The target is a cyclic nucleotide-binding domain-containing protein from Lentisphaerota.

Target sequence: MFDQDAYKIPKLKKEFLVQLNDGTKTLQKITFFLNEFSRYSADTQSILEYLNDSTIFIPAIQVQHDKKEYFMIINKNEICYIIEDSVHPIHDKNQKEAIFILSSGQKISGYAYKKTPKDQSRIIDYLTTDDQFIELAQDGKNFVYLNKNYILKVIP

Starting minibinder sequence: SIEIIIKILIAISRILIPIQRFLMKRYKRIKEAFGIDDDDVDEEDDEDDSEDKKKAKRVLRILKAPAIQAYAAMELIQQLLQ

Every structure and every effect on binding described here was computed, not measured in an experiment.

The first variant changed methionine 74 to glutamine in the binder's second helix, where Met74 lay against the target's Ile9 and Phe37. Computed binding went down sharply, and the starting design remained the running best. The variant could not be placed reliably on the target, probably because a polar amide suited this hydrophobic patch poorly.

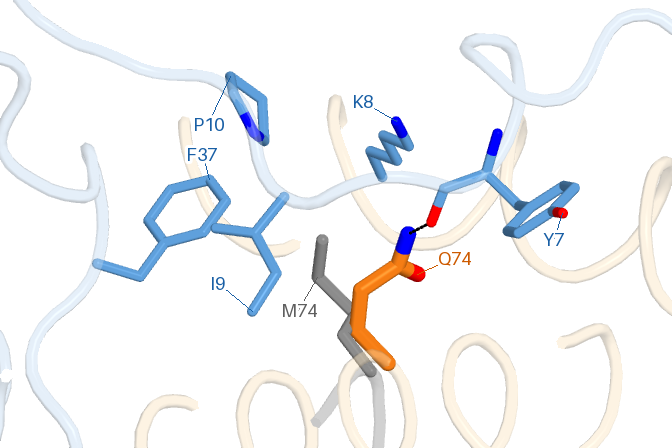
Methionine 74 to glutamine near target Ile9 and Phe37, with the old side chain gray, the new one orange and target residues blue. These views use one predicted model apiece and draw its polar contacts as dashes; the text goes by what most predictions agree on, which may be fewer bonds.

One turn along, glutamine 78 was mutated to glutamate. Gln78 had touched target Tyr7 and Lys8 and hydrogen-bonded to the backbone of Ile9. The variant came out ahead in the prediction and became the running best. Glu78 kept those contacts and also packed against Ile9, as did binder Glu75, while binder Asp38 gained a hydrogen bond to target Ser41. A closer overall fit may explain the gain.

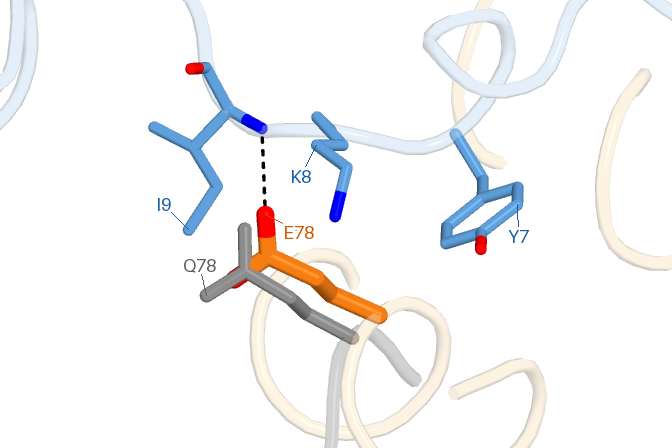
Glutamine 78 to glutamate, with target Tyr7, Lys8 and Ile9.

With Glu78 carried forward, arginine 21 in the binder's first helix was changed to histidine. Arg21 had rested on target Glu36 and Phe37, forming a salt bridge with the glutamate. This variant ranked far worse and had no dependable pose. Histidine, short and mostly neutral, presumably could not maintain the bridge.

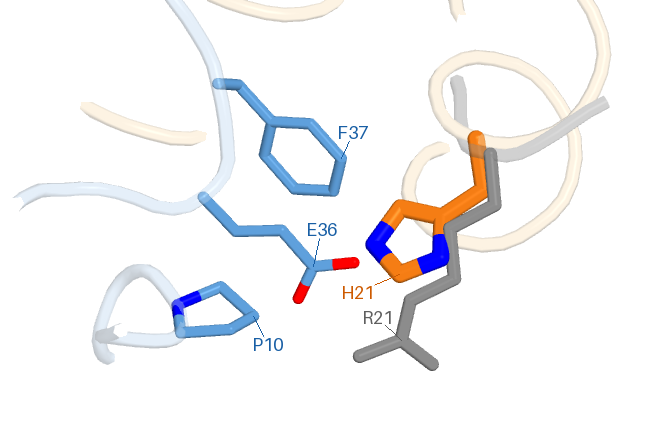
Arginine 21 to histidine, overlaid on the earlier pose near target Glu36 and Phe37.

Mutating arginine 21 to tyrosine put a larger ring at the same contact with target Glu36 and Phe37. It was predicted to weaken binding greatly, and again no clear pose emerged. Both results suggested that a ring could not replace arginine's long, positively charged side chain.

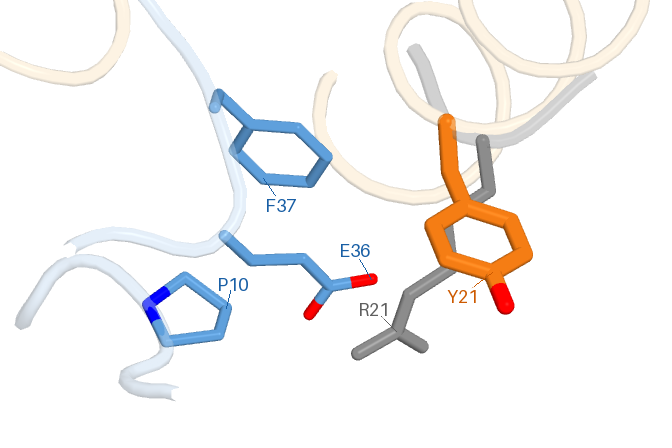
Arginine 21 to tyrosine, overlaid on the earlier pose near target Glu36 and Phe37.

In the second helix, tyrosine 71 was changed to glutamine. Tyr71 had packed against target Ile9, Phe37, Ser38 and Arg39 and hydrogen-bonded to Asn35. The variant came out behind in the prediction. Gln71 lost Ile9 and Asn35, and the binder shifted, giving up packing by its Ile17 and Arg21 while making new contacts elsewhere. The ring had probably steadied the pose by spanning two target loops.

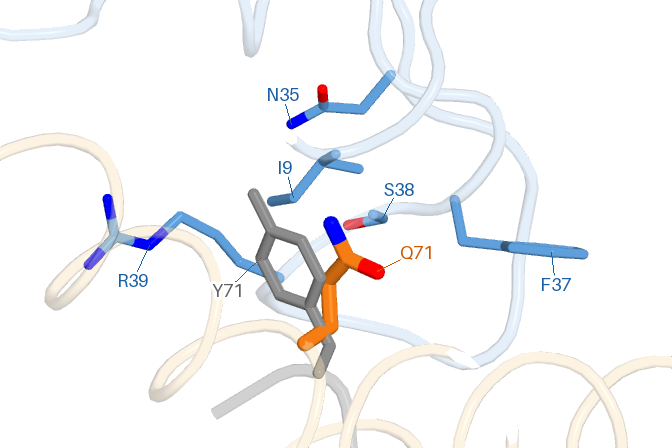
Tyrosine 71 to glutamine among target Ile9, Asn35, Phe37, Ser38 and Arg39.

The next mutation, tyrosine 27 to histidine, replaced a first-helix residue that leaned on target Ala42. Computed binding fell steeply. His27 made no lasting contact with the target, so the smaller, more polar ring seemed unable to cover the alanine's methyl group.

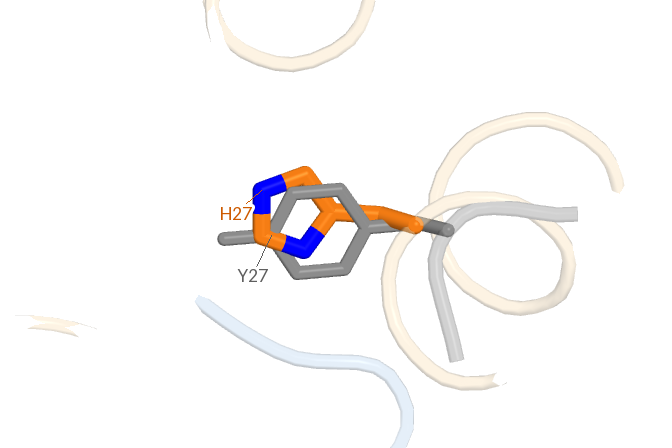
Tyrosine 27 to histidine, with the old binder overlaid on the new pose and no target residue near enough to draw.

Methionine 74, which touched target Phe37 in the running best, was then changed to isoleucine. The variant ranked much worse. Ile74 met target Ile9 instead, and the pose shifted, bringing binder Ser13 and Ile17 onto target Tyr7. Together with the glutamine result, this suggested that the site needed methionine's flexible, unbranched shape as well as its hydrophobicity.

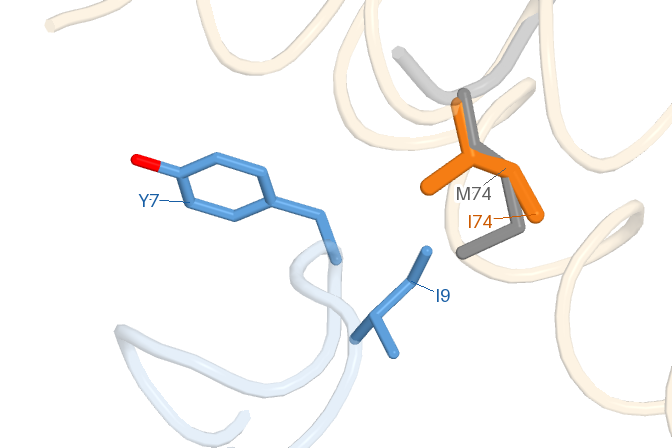
Methionine 74 to isoleucine near target Tyr7 and Ile9, with the old binder overlaid on the new pose.

Near the end of the second helix, leucine 81 was mutated to glutamine. Leu81 had met target Tyr7 through packing and a backbone hydrogen bond. The prediction put this variant far behind, with no trustworthy pose. Glutamine offers the same backbone, so the loss probably came from removing a nonpolar partner for the tyrosine ring.

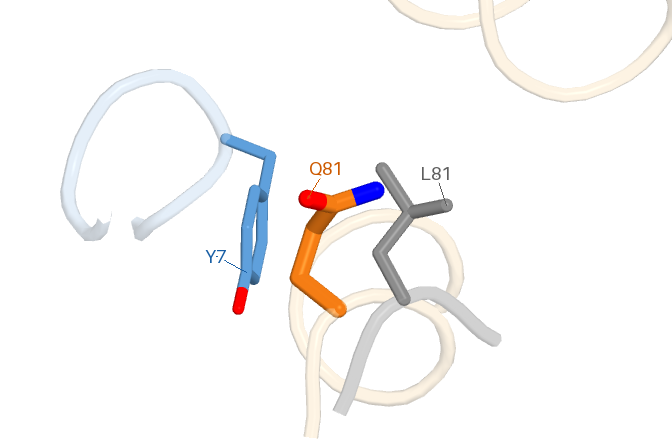
Leucine 81 to glutamine, overlaid on the earlier pose beside target Tyr7.

On the same helix, glutamate 75 was changed to phenylalanine. Glu75 had touched target Ile9 and formed a salt bridge with target Arg39. Computed binding went down a long way. Phe75 still reached Ile9, but the bridge was gone, as was the hydrogen bond from binder Asp38 to target Ser41. Charge pairing apparently mattered more here than added hydrophobic surface.

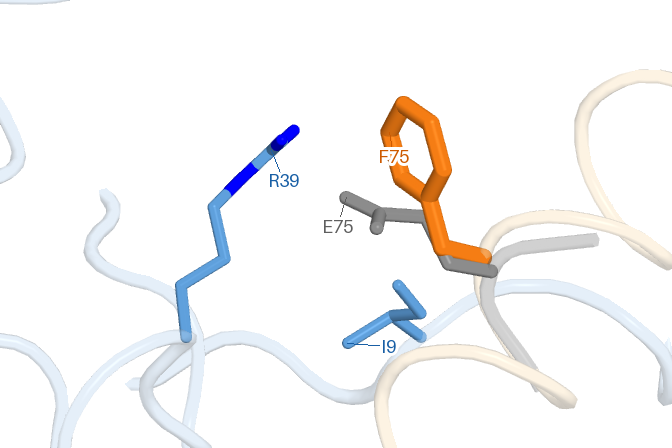
Glutamate 75 to phenylalanine, with target Ile9 and Arg39.

Lysine 28 to glutamate reversed the charge of a first-helix residue that lay against target Asp43 in a salt bridge. The mutation was predicted to weaken binding severely. No reliable complex was modelled, plausibly because attraction to Asp43 had turned into repulsion.

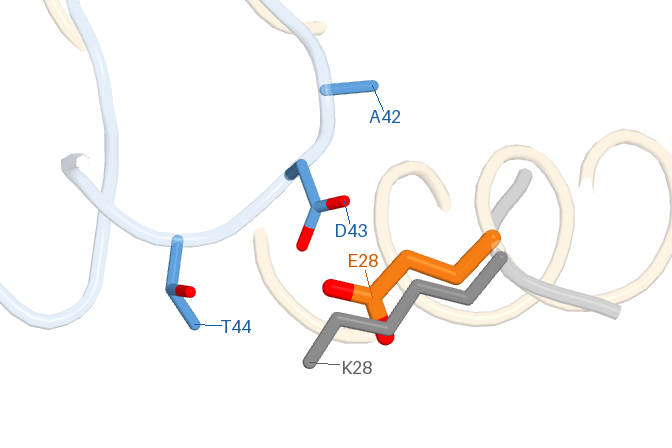
Lysine 28 to glutamate, overlaid on the earlier pose near target Ala42, Asp43 and Thr44.

A turn earlier, methionine 24 was mutated to glutamine. Met24 had sat among target Phe37, Ala42, Asp43 and Thr44. Computed binding went up, making this variant the running best. Of those contacts Gln24 kept only Asp43, but it hydrogen-bonded to the backbone of target Glu36, and binder Tyr27 now reached Asp43 too. Satisfying a backbone group in this polar loop likely outweighed the lost packing.

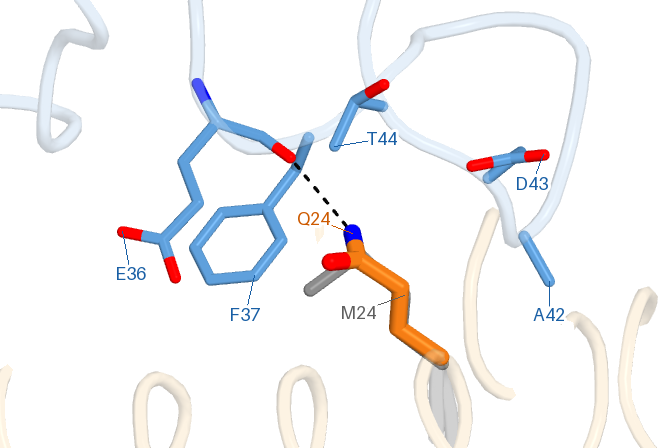
Methionine 24 to glutamine among target Glu36, Phe37, Ala42, Asp43 and Thr44.

In the binder carrying Gln24 and Glu78, tyrosine 27 was changed to arginine. Tyr27 had covered target Ala42 and Asp43. The variant ranked far worse and found no convincing pose, although arginine could in principle pair with the aspartate. As with histidine, the likely cost was the loss of tyrosine's broad packing surface.

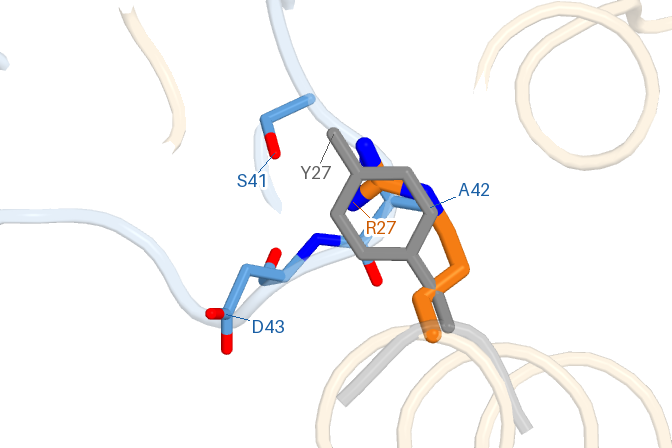
Tyrosine 27 to arginine, overlaid on the earlier pose near target Ser41, Ala42 and Asp43.

Arginine 14 to methionine altered a first-helix residue that only grazed target Ala6. This variant came out behind in the prediction. Met14 packed against target Phe2 and Ala6, but contacts elsewhere were reshuffled, with binder Tyr27 leaving target Asp43 and binder Glu78 leaving target Lys8. Such losses may have outweighed the local gain.

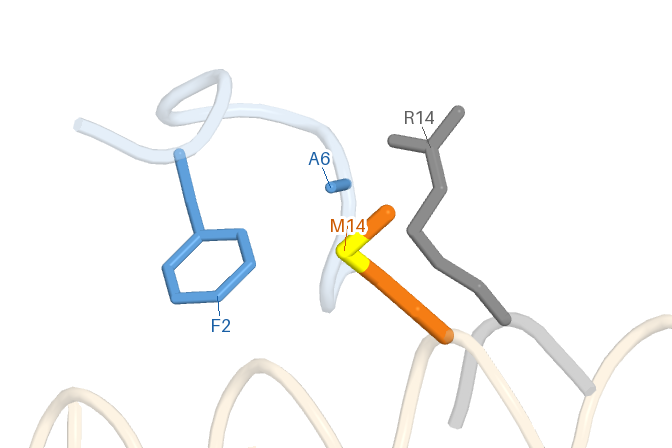
Arginine 14 to methionine, with target Phe2 and Ala6.

Tyrosine 71 was next mutated to isoleucine, replacing the residue that contacted target Ile9, Asn35, Phe37, Ser38 and Arg39. The variant ranked worse. Ile71 held on to the hydrophobic Ile9 and Phe37 but lost the polar partners. Glutamine and isoleucine each seemed to do only part of tyrosine's job.

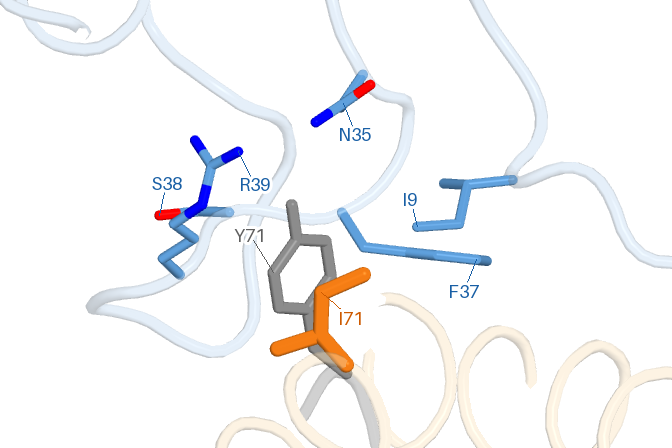
Tyrosine 71 to isoleucine among target Ile9, Asn35, Phe37, Ser38 and Arg39.

Another variant changed glutamate 78 to leucine. Glu78 had touched target Lys8 and Ile9 and hydrogen-bonded to the Ile9 backbone. Computed binding was about unchanged, and the running best kept glutamate. Leu78 lacked the hydrogen bond but lay against target Tyr7, Lys8 and Ile9, suggesting that packing could compensate and that a negative charge was not essential.

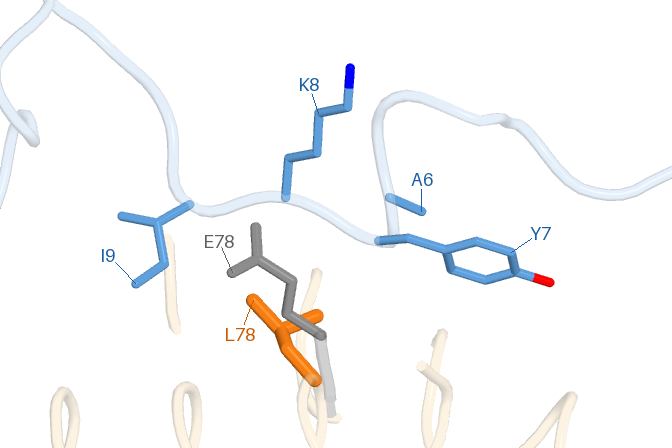
Glutamate 78 to leucine, with target Ala6, Tyr7, Lys8 and Ile9.

Earlier in the second helix, lysine 64 was changed to leucine. Lys64 had only brushed target Tyr40, Ser41 and Ala42. The mutation was predicted to weaken binding greatly. Leu64 settled on Ser41 and Ala42, but binder Tyr27 and Lys28 stopped packing against target Asp43, and binder Ile10 left target Tyr7. The new contact may have come at the expense of more useful ones.

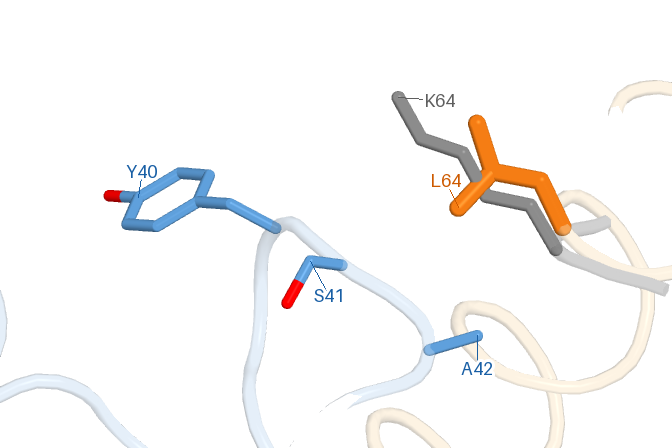
Lysine 64 to leucine, with target Tyr40, Ser41 and Ala42.

Arginine 14 to tryptophan placed a large ring at the binder's faint contact with target Ala6. The variant ranked about level with the running best and was not carried forward. Trp14 hydrogen-bonded to the Ala6 backbone, while binder Ile10 lost target Tyr7. The two effects may have cancelled.

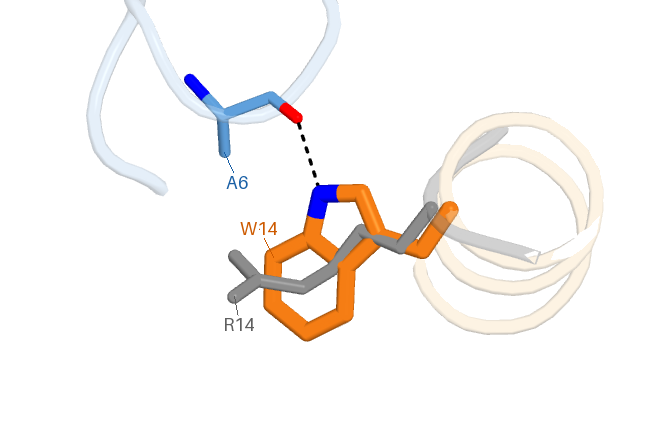
Arginine 14 to tryptophan beside target Ala6.

Lysine 28 to threonine shortened the binder side chain that packed and formed a salt bridge with target Asp43. Computed binding dropped sharply. Thr28 hydrogen-bonded to Asp43, but a neutral hydroxyl was apparently no substitute for a positive charge, in keeping with the glutamate result.

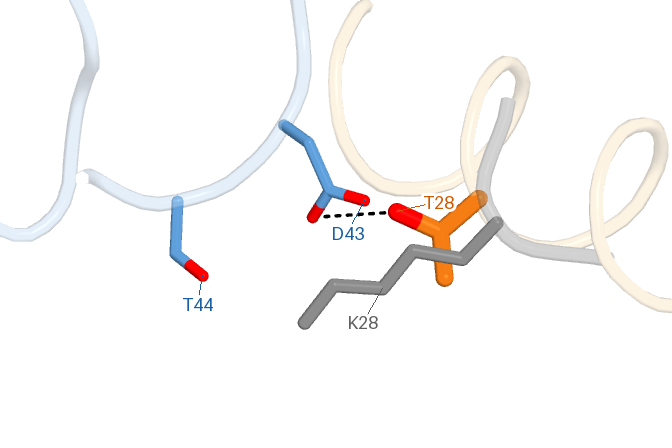
Lysine 28 to threonine, with target Asp43 and Thr44.

The best design overall combined glutamine 78 to glutamate with methionine 24 to glutamine. It ranked far better than the starting design, and its interface was predicted with confidence.

Final minibinder sequence: SIEIIIKILIAISRILIPIQRFLQKRYKRIKEAFGIDDDDVDEEDDEDDSEDKKKAKRVLRILKAPAIQAYAAMELIEQLLQ

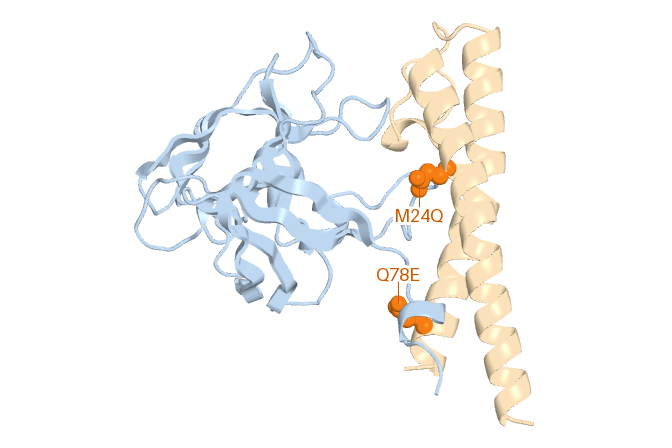
The final complex, with the target pale blue, the binder pale orange and the mutated binder side chains, Gln24 and Glu78, as orange spheres.

Against this target, the predictions favored hydrophobic packing flanked by salt bridges. On the binder's second helix, that meant tyrosine at 71 to span target Ile9, Phe37 and their polar neighbors, flexible methionine at 74 on the same hydrophobic pair, and nonpolar leucine at 81 against target Tyr7. On the first helix, it meant tyrosine at 27 over target Ala42. The preferred charge pairs were binder Arg21 with target Glu36, binder Lys28 with target Asp43, and binder Glu75 with target Arg39.

The predictions also favored glutamine at binder position 24, within hydrogen-bonding reach of the target's Glu36 backbone. Binder position 78 accepted glutamate or leucine, and position 14 arginine or tryptophan. The changes to avoid were removing or reversing the paired charges, putting glutamine at 74 or 81 or branched isoleucine at 74, and giving up either tyrosine. Extra packing from methionine at 14 or leucine at 64 also lowered computed binding, so a new contact had to be weighed against those lost elsewhere.